The starting design is a 118-residue nanobody that rests its CDR2 and CDR3 loops against a mostly helical patch of its target, 2-dehydro-3-deoxyphosphogluconate aldolase from Bacteroidota. Every structure here, like every gain, loss or tie, is computed rather than measured.

Target: MTEAFFSWEKFNSMPLVGIMRNIPSVHTENMLKAFFLSGLTTIELTINSPGFEESLHLALSLFKGKLNIGAGTICTTTELQRALQTGAQFIVTPIIDEEIIKICKKKNIPVFPGAYTPTEIYTAWKHGADMVKIFPASAQAMEYIRAIKGPFPDIRLLPTGGVHLGNCIDFLKAGANGLGIGSSLFNTAIMNEGYNKLEEHCSAFAERIRRYLSDPKPEM

Starting design: QVQLVESGGGLVQPGGSLRLSCAASGFTFSDYVMIWVRQAPGKGPEWIAYIYDSLTGYRDDSTKGRFTISRDNAKNTLYLQMTSLKPEDTALYYCARRKYGSLRYDYRGPGTQVTVSS

Structure prediction before any mutation:
């Protein structure tokens, strides 16, 4: 754990991946600080956002060894190489690319490919995915997760898209192994009220998740 | 047994400076996020700045330009250096703590009055 690699201990104690997409550079440092101070542990910066390398370097300079810091929206091996060269500790892809998964597995870098159908989910898992990102997640996604867990109880699922404070625990209750949360976590309206308000918002997610993990059977 | 006690307030003219202190006891000071908050008469509390380890943050750029938060873990003391004070800075200033990763600040001090008036 002394190398700045992904920590499953940090993730499993707070199984939320915060997704920073298109964050203006003037806000990046304060958002990273708010995220860290909230007690959240795992953050993904999207490679197709302006200033990706600068933002990832900033995150590493501030929080290497304290946060899991990864790159998302990786669609090609060239983008994978960019992300790994910049220092990404885990990789999120919106699609299944077997070569990306193989490279990550060879390098012992966790990879979370996006999938939706049972065949796609199984394919990603069979190729060595460490979690399968369920994208998009909708209001019916909890029932879908329950259904997928029937035949595939050991496949780790990461619903992403449409996860917010009001429904995040419902996804965990349905069998999700983690949560991918973007704009409902890094909310522009809350950011405009002040970075202390953003920290309070992020902390609300952390407290709900922490409470759930300490009492894993609160409801059906 | 947890205590936070502020000092260093007083009456100061516009443009002046004050250094506030917050003495902490009864807990492991270095484990906590520390914050300064102020409350003017008839208004709600207003967050000013936080510090955790070497990380600091301020309400806005105007606050960062005039106020500096710091801490001395060996003395269990939190500080707020205020400069270029304005009548609008008149308020009760208090410190508060929360444990890293917690939603709520669970203790605050009684505060120290800062009055900026000619």
């Amino acid at each position: 754990m002394t190398e700045a690699f992904f920590s499953w201990e940090k993730f499993n104690s707070m199984p939320l991946v915060g997704i920073m997409r298109n964050i203006p550079s003037v806000h990046t440092e304060n958002m990273l600080k708010a995220f860290f101070l909230s007690g959240l542990t795992t953050i993904e910066l999207t490679i197709n956002s302006p200033g990706f390398e600068e933002s990832l370097h900033l995150a590493l300079s501030l929080f290497k060894g304290k946060l899991n810091i990864g790159a998302g929206t990786i669609c090609t091996t060239t983008e994978l190489q960019r992300a790994l060269q910049t220092g990404a500790q885990f990789i999120v892809t919106p699609i299944i690319d077997e070569e990306i998964i193989k490279i990550c597995k060879k390098k012992n870098i966790p990879v979370f490919p996006g999938a939706y159908t049972p065949t796609e989910i199984y394919t990603a898992w069979k190729h060595g995915a460490d979690m399968v990102k369920i994208f998009p997640a909708s209001a019916q996604a909890m029932e879908y997760i329950r259904a997928i867990k029937g035949p595939f109880p050991d496949i780790r699922l990461l619903p992403t898209g449409g996860v917010h404070l009001g429904n995040c625990i419902d996804f965990l209750k349905a069998g999700a192994n983690g949560l991918g949360i973007g704009s409902s976590l890094f909310n522009t309206a809350i950011m405009n009220e002040g970075y202390n308000k953003l920290e309070e918002h992020c902390s609300a997610f952390a407290e709900r998740i922490r409470r759930y993990l300490s009492d894993p059977k609160p409801e059906m | 047994q947890v205590q936070l006690v502020e000092s260093g307030g007083g009456l100061v003219q516009p443009g002046g400076s004050l250094r506030l202190s917050c003495a902490a006891s009864g807990f492991t000071f270095s484990d906590y996020v520390m914050i300064w908050v102020r409350q003017a008469p008839g208004k709600g509390p207003e967050w000013i700045a936080y510090i955790y380890d070497s990380l600091t943050g301020y309400r806005d750029d105007s606050t960062k330009g005039r106020f500096t938060i710091s801490r001395d873990n060996a003395k269990n003391t939190l500080y707020l250096q205020m400069t270029s004070l304005k009548p609008e800075d008149t308020a009760l200033y208090y410190c508060a703590r929360r444990k890293y990763g917690s939603l709520r600040y669970d203790y605050r001090g009684p505060g120290t009055q800062v009055t900026v008036s000619s």

Residues are numbered sequentially along each chain, not by an antibody scheme. The binder's Tyr50, Tyr52, Leu55 and Tyr100 gather around a hydrophobic patch formed by target Phe36, Leu37 and Phe63. Binder Gly101 makes a backbone-to-backbone hydrogen bond with target Leu37, and binder Arg98 forms a salt bridge with target Glu199. The binder's Trp47 and Leu103 lie along the target helix that includes Asn196 and Ser203. Each step mutates the template, meaning the best design so far.

In step 1, the predicted outcome of L55I with G57F is a large improvement in binding. Ile55 keeps leucine's contacts with target Phe36 and Phe63 and adds Lys33 and Leu37. Where glycine made no lasting contact, Phe57 covers target Asn30, Lys33, Ala34, Leu37 and Tyr195. Burying more nonpolar surface probably explains the gain, and both mutations enter the template.

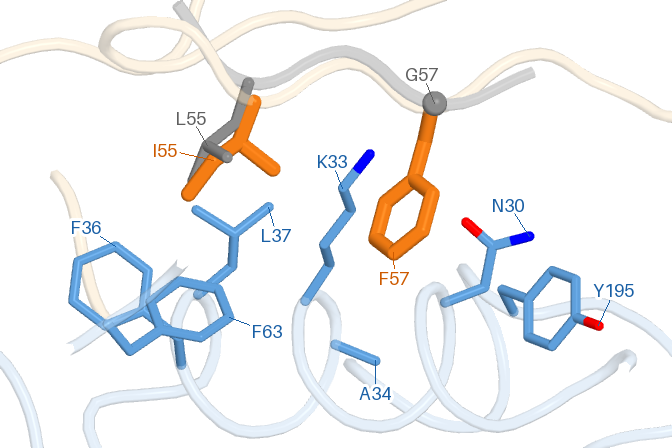
L55I and G57F near target Phe36, Leu37, Phe63 and Tyr195, with old side chains gray, new ones orange and target residues blue. In every panel, a dashed line is a polar contact in that particular model; the text goes by what most predictions agree on, which may be fewer bonds.

The F57G, Y100E variant of step 2 is predicted to bind far worse. It cannot be placed reliably on the target, so we reason from what is removed: the newly added ring, and a tyrosine that lay against target Phe36, Leu37 and Gly39. A carboxylate would probably be costly to bury there.

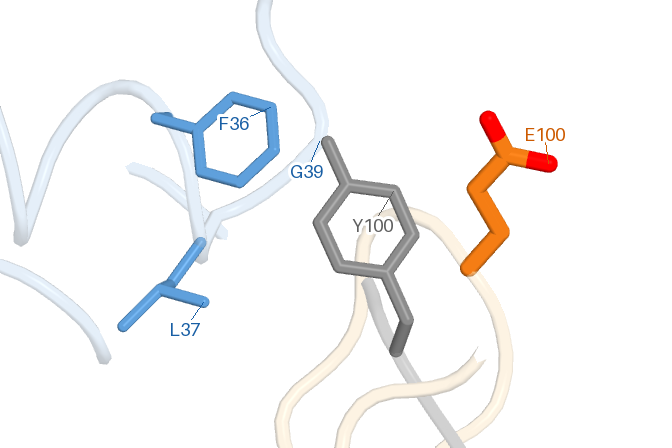
Y100E beside target Phe36, Leu37 and Gly39.

Given R98Y and G101E in step 3, modelled binding drops sharply, again without a trustworthy pose. Tyrosine cannot replace the salt bridge to target Glu199, and glutamate may crowd the spot where glycine only brushed target Leu37, Ser38 and Gly39.

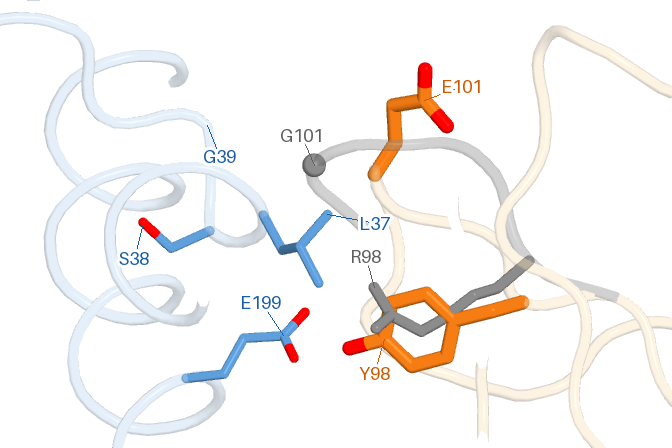
G101E and R98Y laid onto the template's pose, near target Leu37, Ser38, Gly39 and Glu199.

Against the template, step 4's Y52W, F57L variant loses on predicted affinity. Trp52 touches target Phe36 and Leu37 just as tyrosine did, while Leu57 no longer reaches target Lys33. Leucine may cover this helical surface less well than a flat ring, although the bulkier tryptophan could also be responsible.

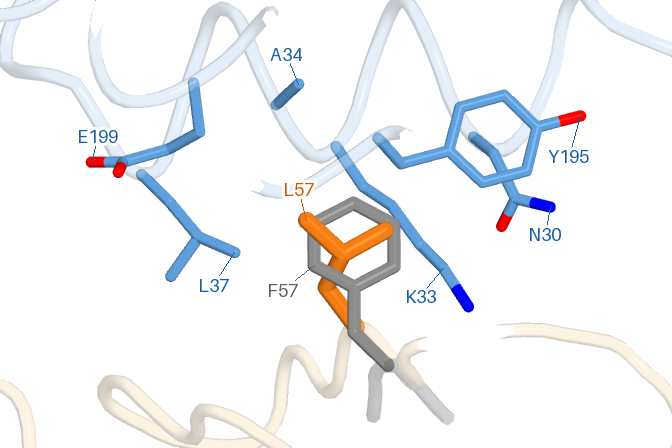
F57L among target Asn30, Lys33, Ala34, Leu37 and Tyr195.

For step 5, consider Y50V with Y100V, a pair expected to worsen binding. Val50 gives up tyrosine's packing against target Leu37, Asn196 and Glu199, along with its hydrogen bond to Glu199. Val100 retains only target Leu37. Valine seems too short to span one or both gaps.

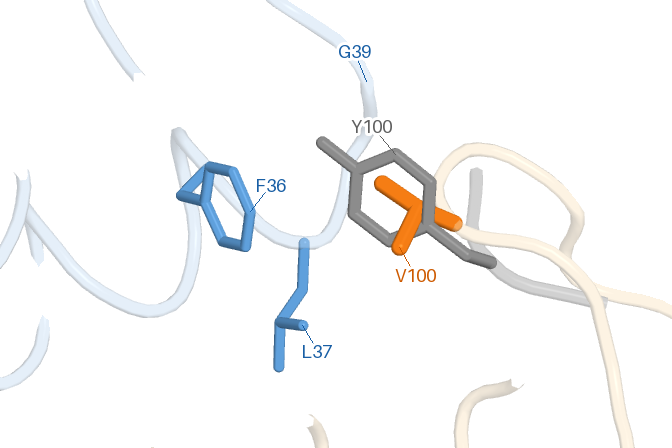
Y100V beside target Phe36, Leu37 and Gly39.

Step 6 modifies the binder through Y58D and Y100L, and its computed affinity rises. Binder position 58 makes no steady contact before or after. Leu100 still lies against target Phe36 and Leu37, but loses Gly39 and the hydrogen bond to the Phe36 backbone. Leucine may fit the nonpolar patch well, though the contacts alone do not explain the gain. Both mutations are carried forward.

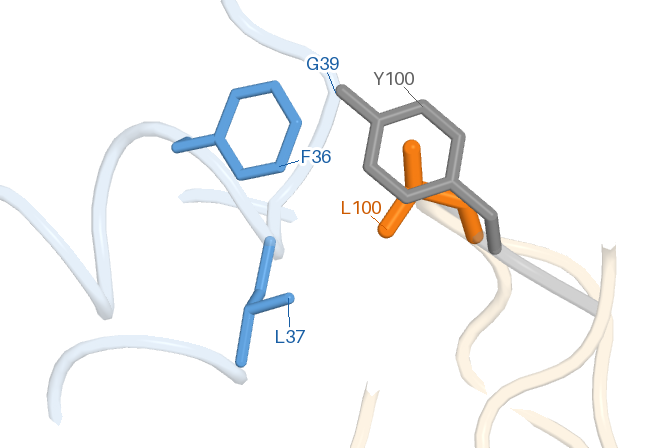
Y100L beside target Phe36, Leu37 and Gly39.

In step 7, the predicted outcome of I55V, F57R and G101Y is a large loss. Val55 keeps isoleucine's partners. Arg57 trades broad packing for a hydrogen bond to target Asn30 and a salt bridge to Glu199, while Tyr101 reaches target Ala206 and Arg210 but loses the backbone bond to Leu37. Polar groups must shed water to pair up, so the new bonds may not repay what is lost.

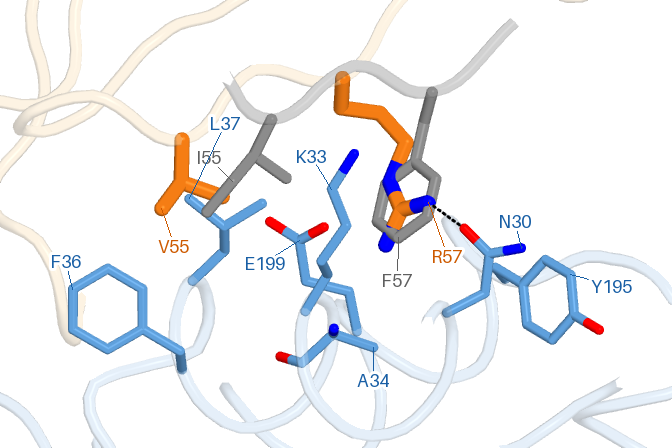
F57R and I55V near target Asn30, Phe36, Leu37, Tyr195 and Glu199.

The I55V, G101E variant of step 8 is expected to bind far worse. Val55 again keeps the same partners. Glu101 leans on target Arg210 without forming a salt bridge, and the backbone bond to target Leu37 disappears. Glycine, having no side chain, may be what lets the backbones meet, though valine's share of the loss is unknown.

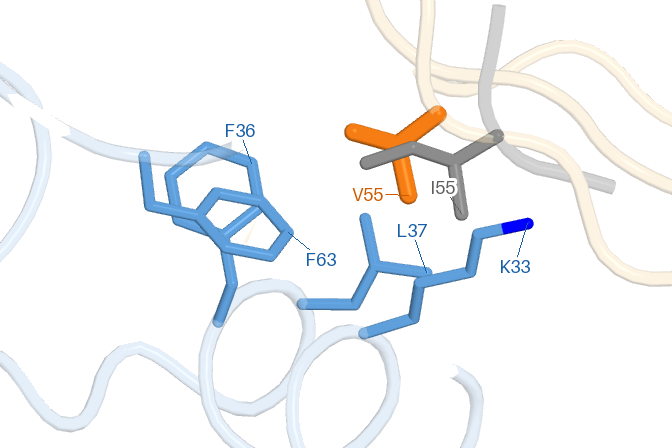
I55V among target Lys33, Phe36, Leu37 and Phe63.

With Y50H, F57Y and R98N in step 9, predicted binding drops steeply, and no dependable pose emerges. Binder Tyr50 and Arg98 both held target Glu199, and their shorter replacements may not reach it. The added hydroxyl at binder position 57 cannot be judged separately.

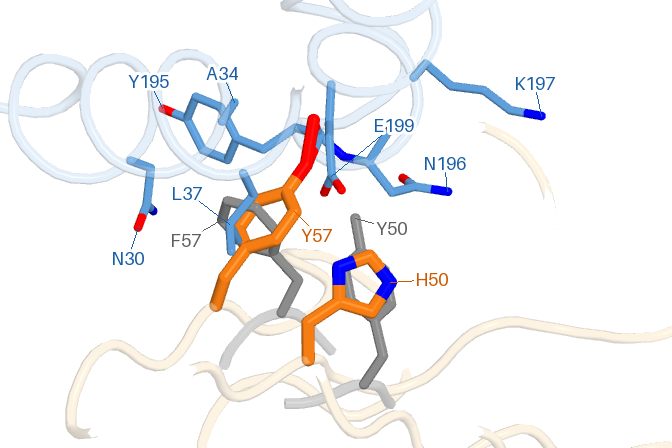
F57Y and Y50H near target Leu37, Tyr195, Asn196 and Glu199.

Against the template, step 10's I55Y, G101Q variant loses heavily on computed affinity. Tyr55 gains hydrogen bonds to target Lys66 and the Leu62 backbone but leaves Leu37. Gln101 bonds to target Arg210, while the backbone link to Leu37 goes. Both positions thus release the same target residue, which may outweigh their new bonds.

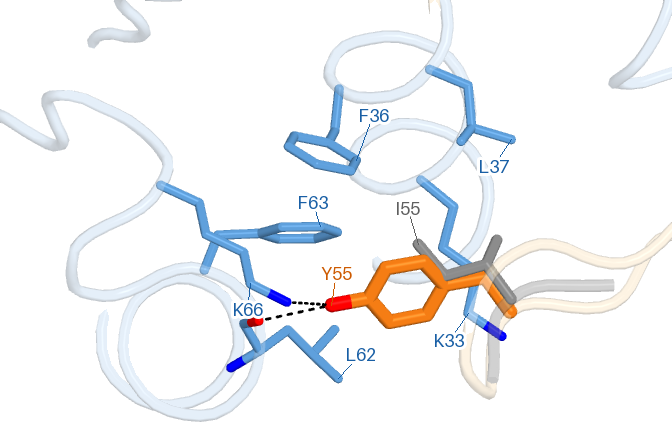
I55Y near target Phe36, Leu37, Leu62, Phe63 and Lys66.

For step 11, consider S54D with F57L, which together leave predicted binding about level. Asp54 forms a salt bridge with target Lys66 where serine had no steady partner, and Leu57 again misses target Lys33. A gain may be offsetting a loss, although neighbouring contacts shift too. The template is unchanged.

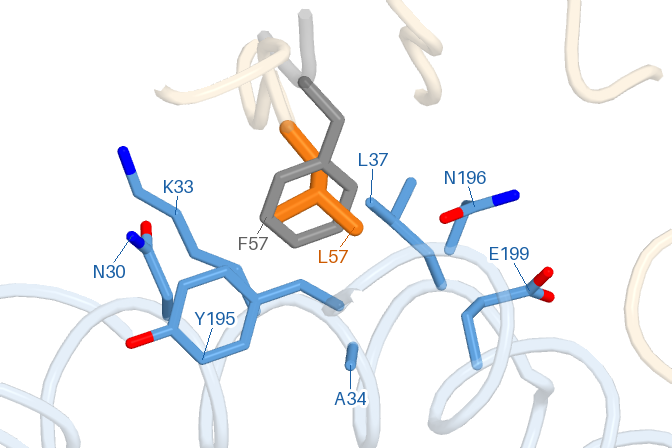
F57L near target Asn30, Lys33, Leu37 and Tyr195.

Step 12 alters the binder through Y50N and I55V, and its modelled affinity falls a long way. Asn50 preserves the hydrogen bond to target Glu199 but none of the ring's packing. Binder positions 50, 52, 55 and 101 all lose interactions with target Leu37, suggesting that the hydrogen bond cannot stand in for a close fit.

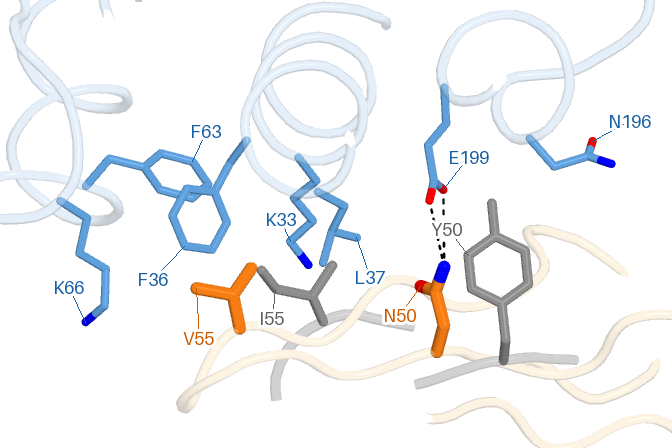
I55V and Y50N near target Phe36, Leu37, Asn196 and Glu199.

In step 13, the predicted outcome of D58Y, K99R and S102R is an improvement. Neither the restored Tyr58 nor Arg99 has a steady target partner. Arg102 newly rests against target Arg210. Arginines can stack their flat ends, but their like charges also repel, so the source of the gain is unclear. All three mutations join the template.

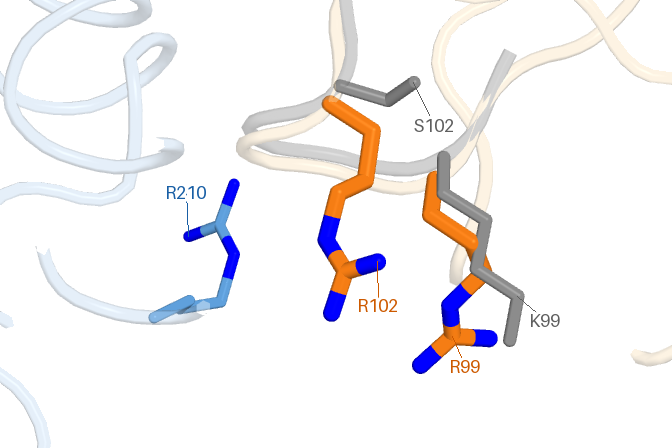
S102R and K99R, shown with target Arg210.

The F57L, R104E variant of step 14 is predicted to bind worse. Leu57 loses target Ala34, and binder Tyr52 slips off target Leu37. Binder position 104 has no steady contact in either form, so thinner packing is a plausible cause, though the charge reversal could act at a distance.

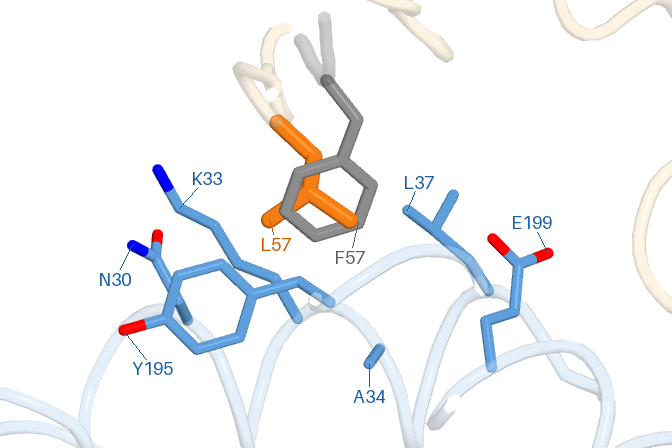
F57L near target Asn30, Ala34, Leu37 and Tyr195.

Given Y50R and I55F in step 15, computed binding drops sharply. Arg50 forms a salt bridge with target Glu199 but forfeits tyrosine's packing there and on Asn196. Phe55 keeps target Phe36 and Phe63 while losing Lys33 and Leu37, a reminder that a larger side chain need not touch more.

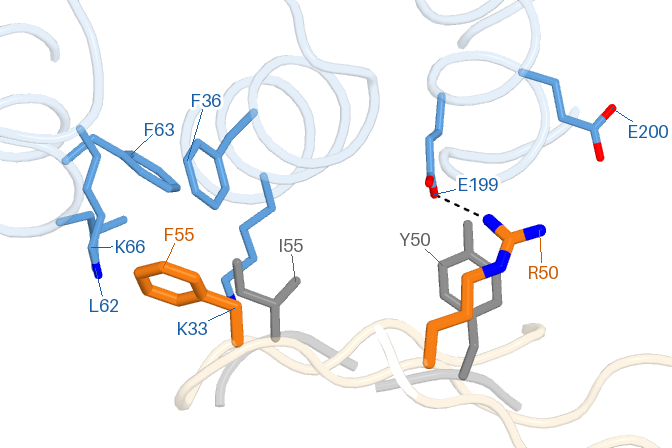
I55F and Y50R near target Lys33, Phe36, Phe63 and Glu199.

Against the template, step 16's S54D, R99L variant roughly ties on predicted affinity and is not kept. Neither position engages the target steadily, before or after. The salt bridge to target Lys66 seen in step 11 does not recur, so it seems an unreliable contact.

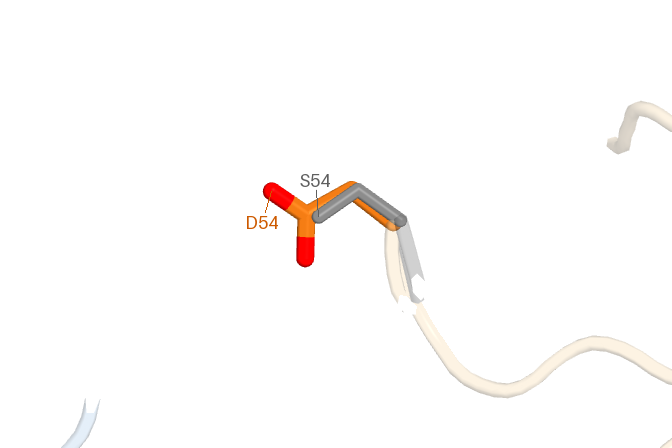
S54D, with no target residue near enough to draw.

For step 17, consider I55F, G101Q and L103Y, which together are expected to worsen binding greatly. Phe55 again misses target Leu37. Gln101 touches target Gly39 but loses glycine's backbone hydrogen bonds to Leu37 and Arg210. Tyr103 meets target Glu200 and Ser203 as leucine did, so the first two mutations are the likelier causes.

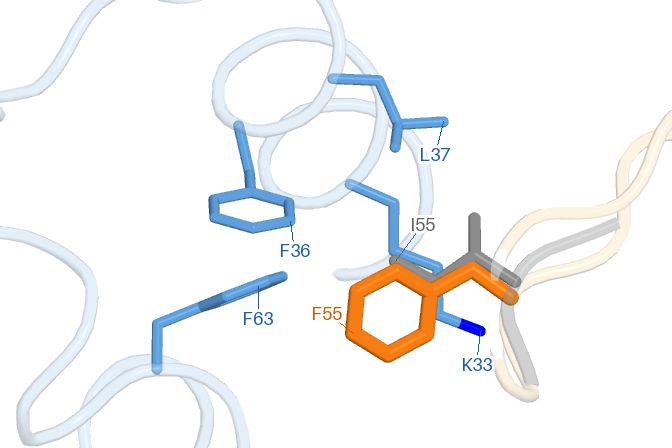
I55F among target Lys33, Phe36, Leu37 and Phe63.

The best design overall is the template from step 13. It differs from the start by L55I, G57F, K99R, Y100L and S102R, has a confidently modelled interface, and is predicted to bind far better.

Final design: QVQLVESGGGLVQPGGSLRLSCAASGFTFSDYVMIWVRQAPGKGPEWIAYIYDSITFYRDDSTKGRFTISRDNAKNTLYLQMTSLKPEDTALYYCARRRLGRLRYDYRGPGTQVTVSS

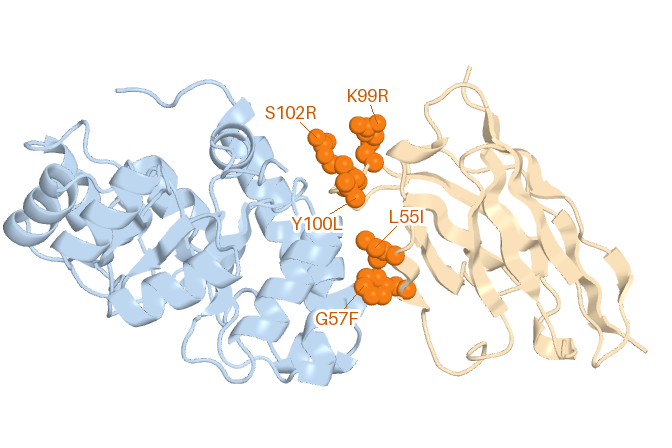
The whole final complex, with the target pale blue, the binder pale orange and side chains that differ from the start as orange spheres.

The predictions favor a binder that closely surrounds target Phe36 and Leu37. In CDR2, that means isoleucine at 55 and a phenyl ring at 57 reaching from target Ala34 and Leu37 to Tyr195, alongside binder Tyr52. In CDR3, they favor leucine at 100 and glycine at 101, whose backbone can bond to that of target Leu37. Beside this core, target Glu199 pairs with the binder's Arg98 and with its Tyr50, which supplies both packing and a hydrogen bond. Binder positions 54, 58 and 99 appear more tolerant, and arginine at 102 accompanies a gain. Because the mutations come in groups, these preferences for single positions remain inferences.

The changes to avoid, as far as the predictions go, are adding a bulky side chain at binder position 101, replacing Tyr50 or Arg98, putting valine or an aromatic ring at 55, and removing the ring at 57. On this surface, extra hydrogen bonds and salt bridges seldom make up for lost packing or a broken backbone contact.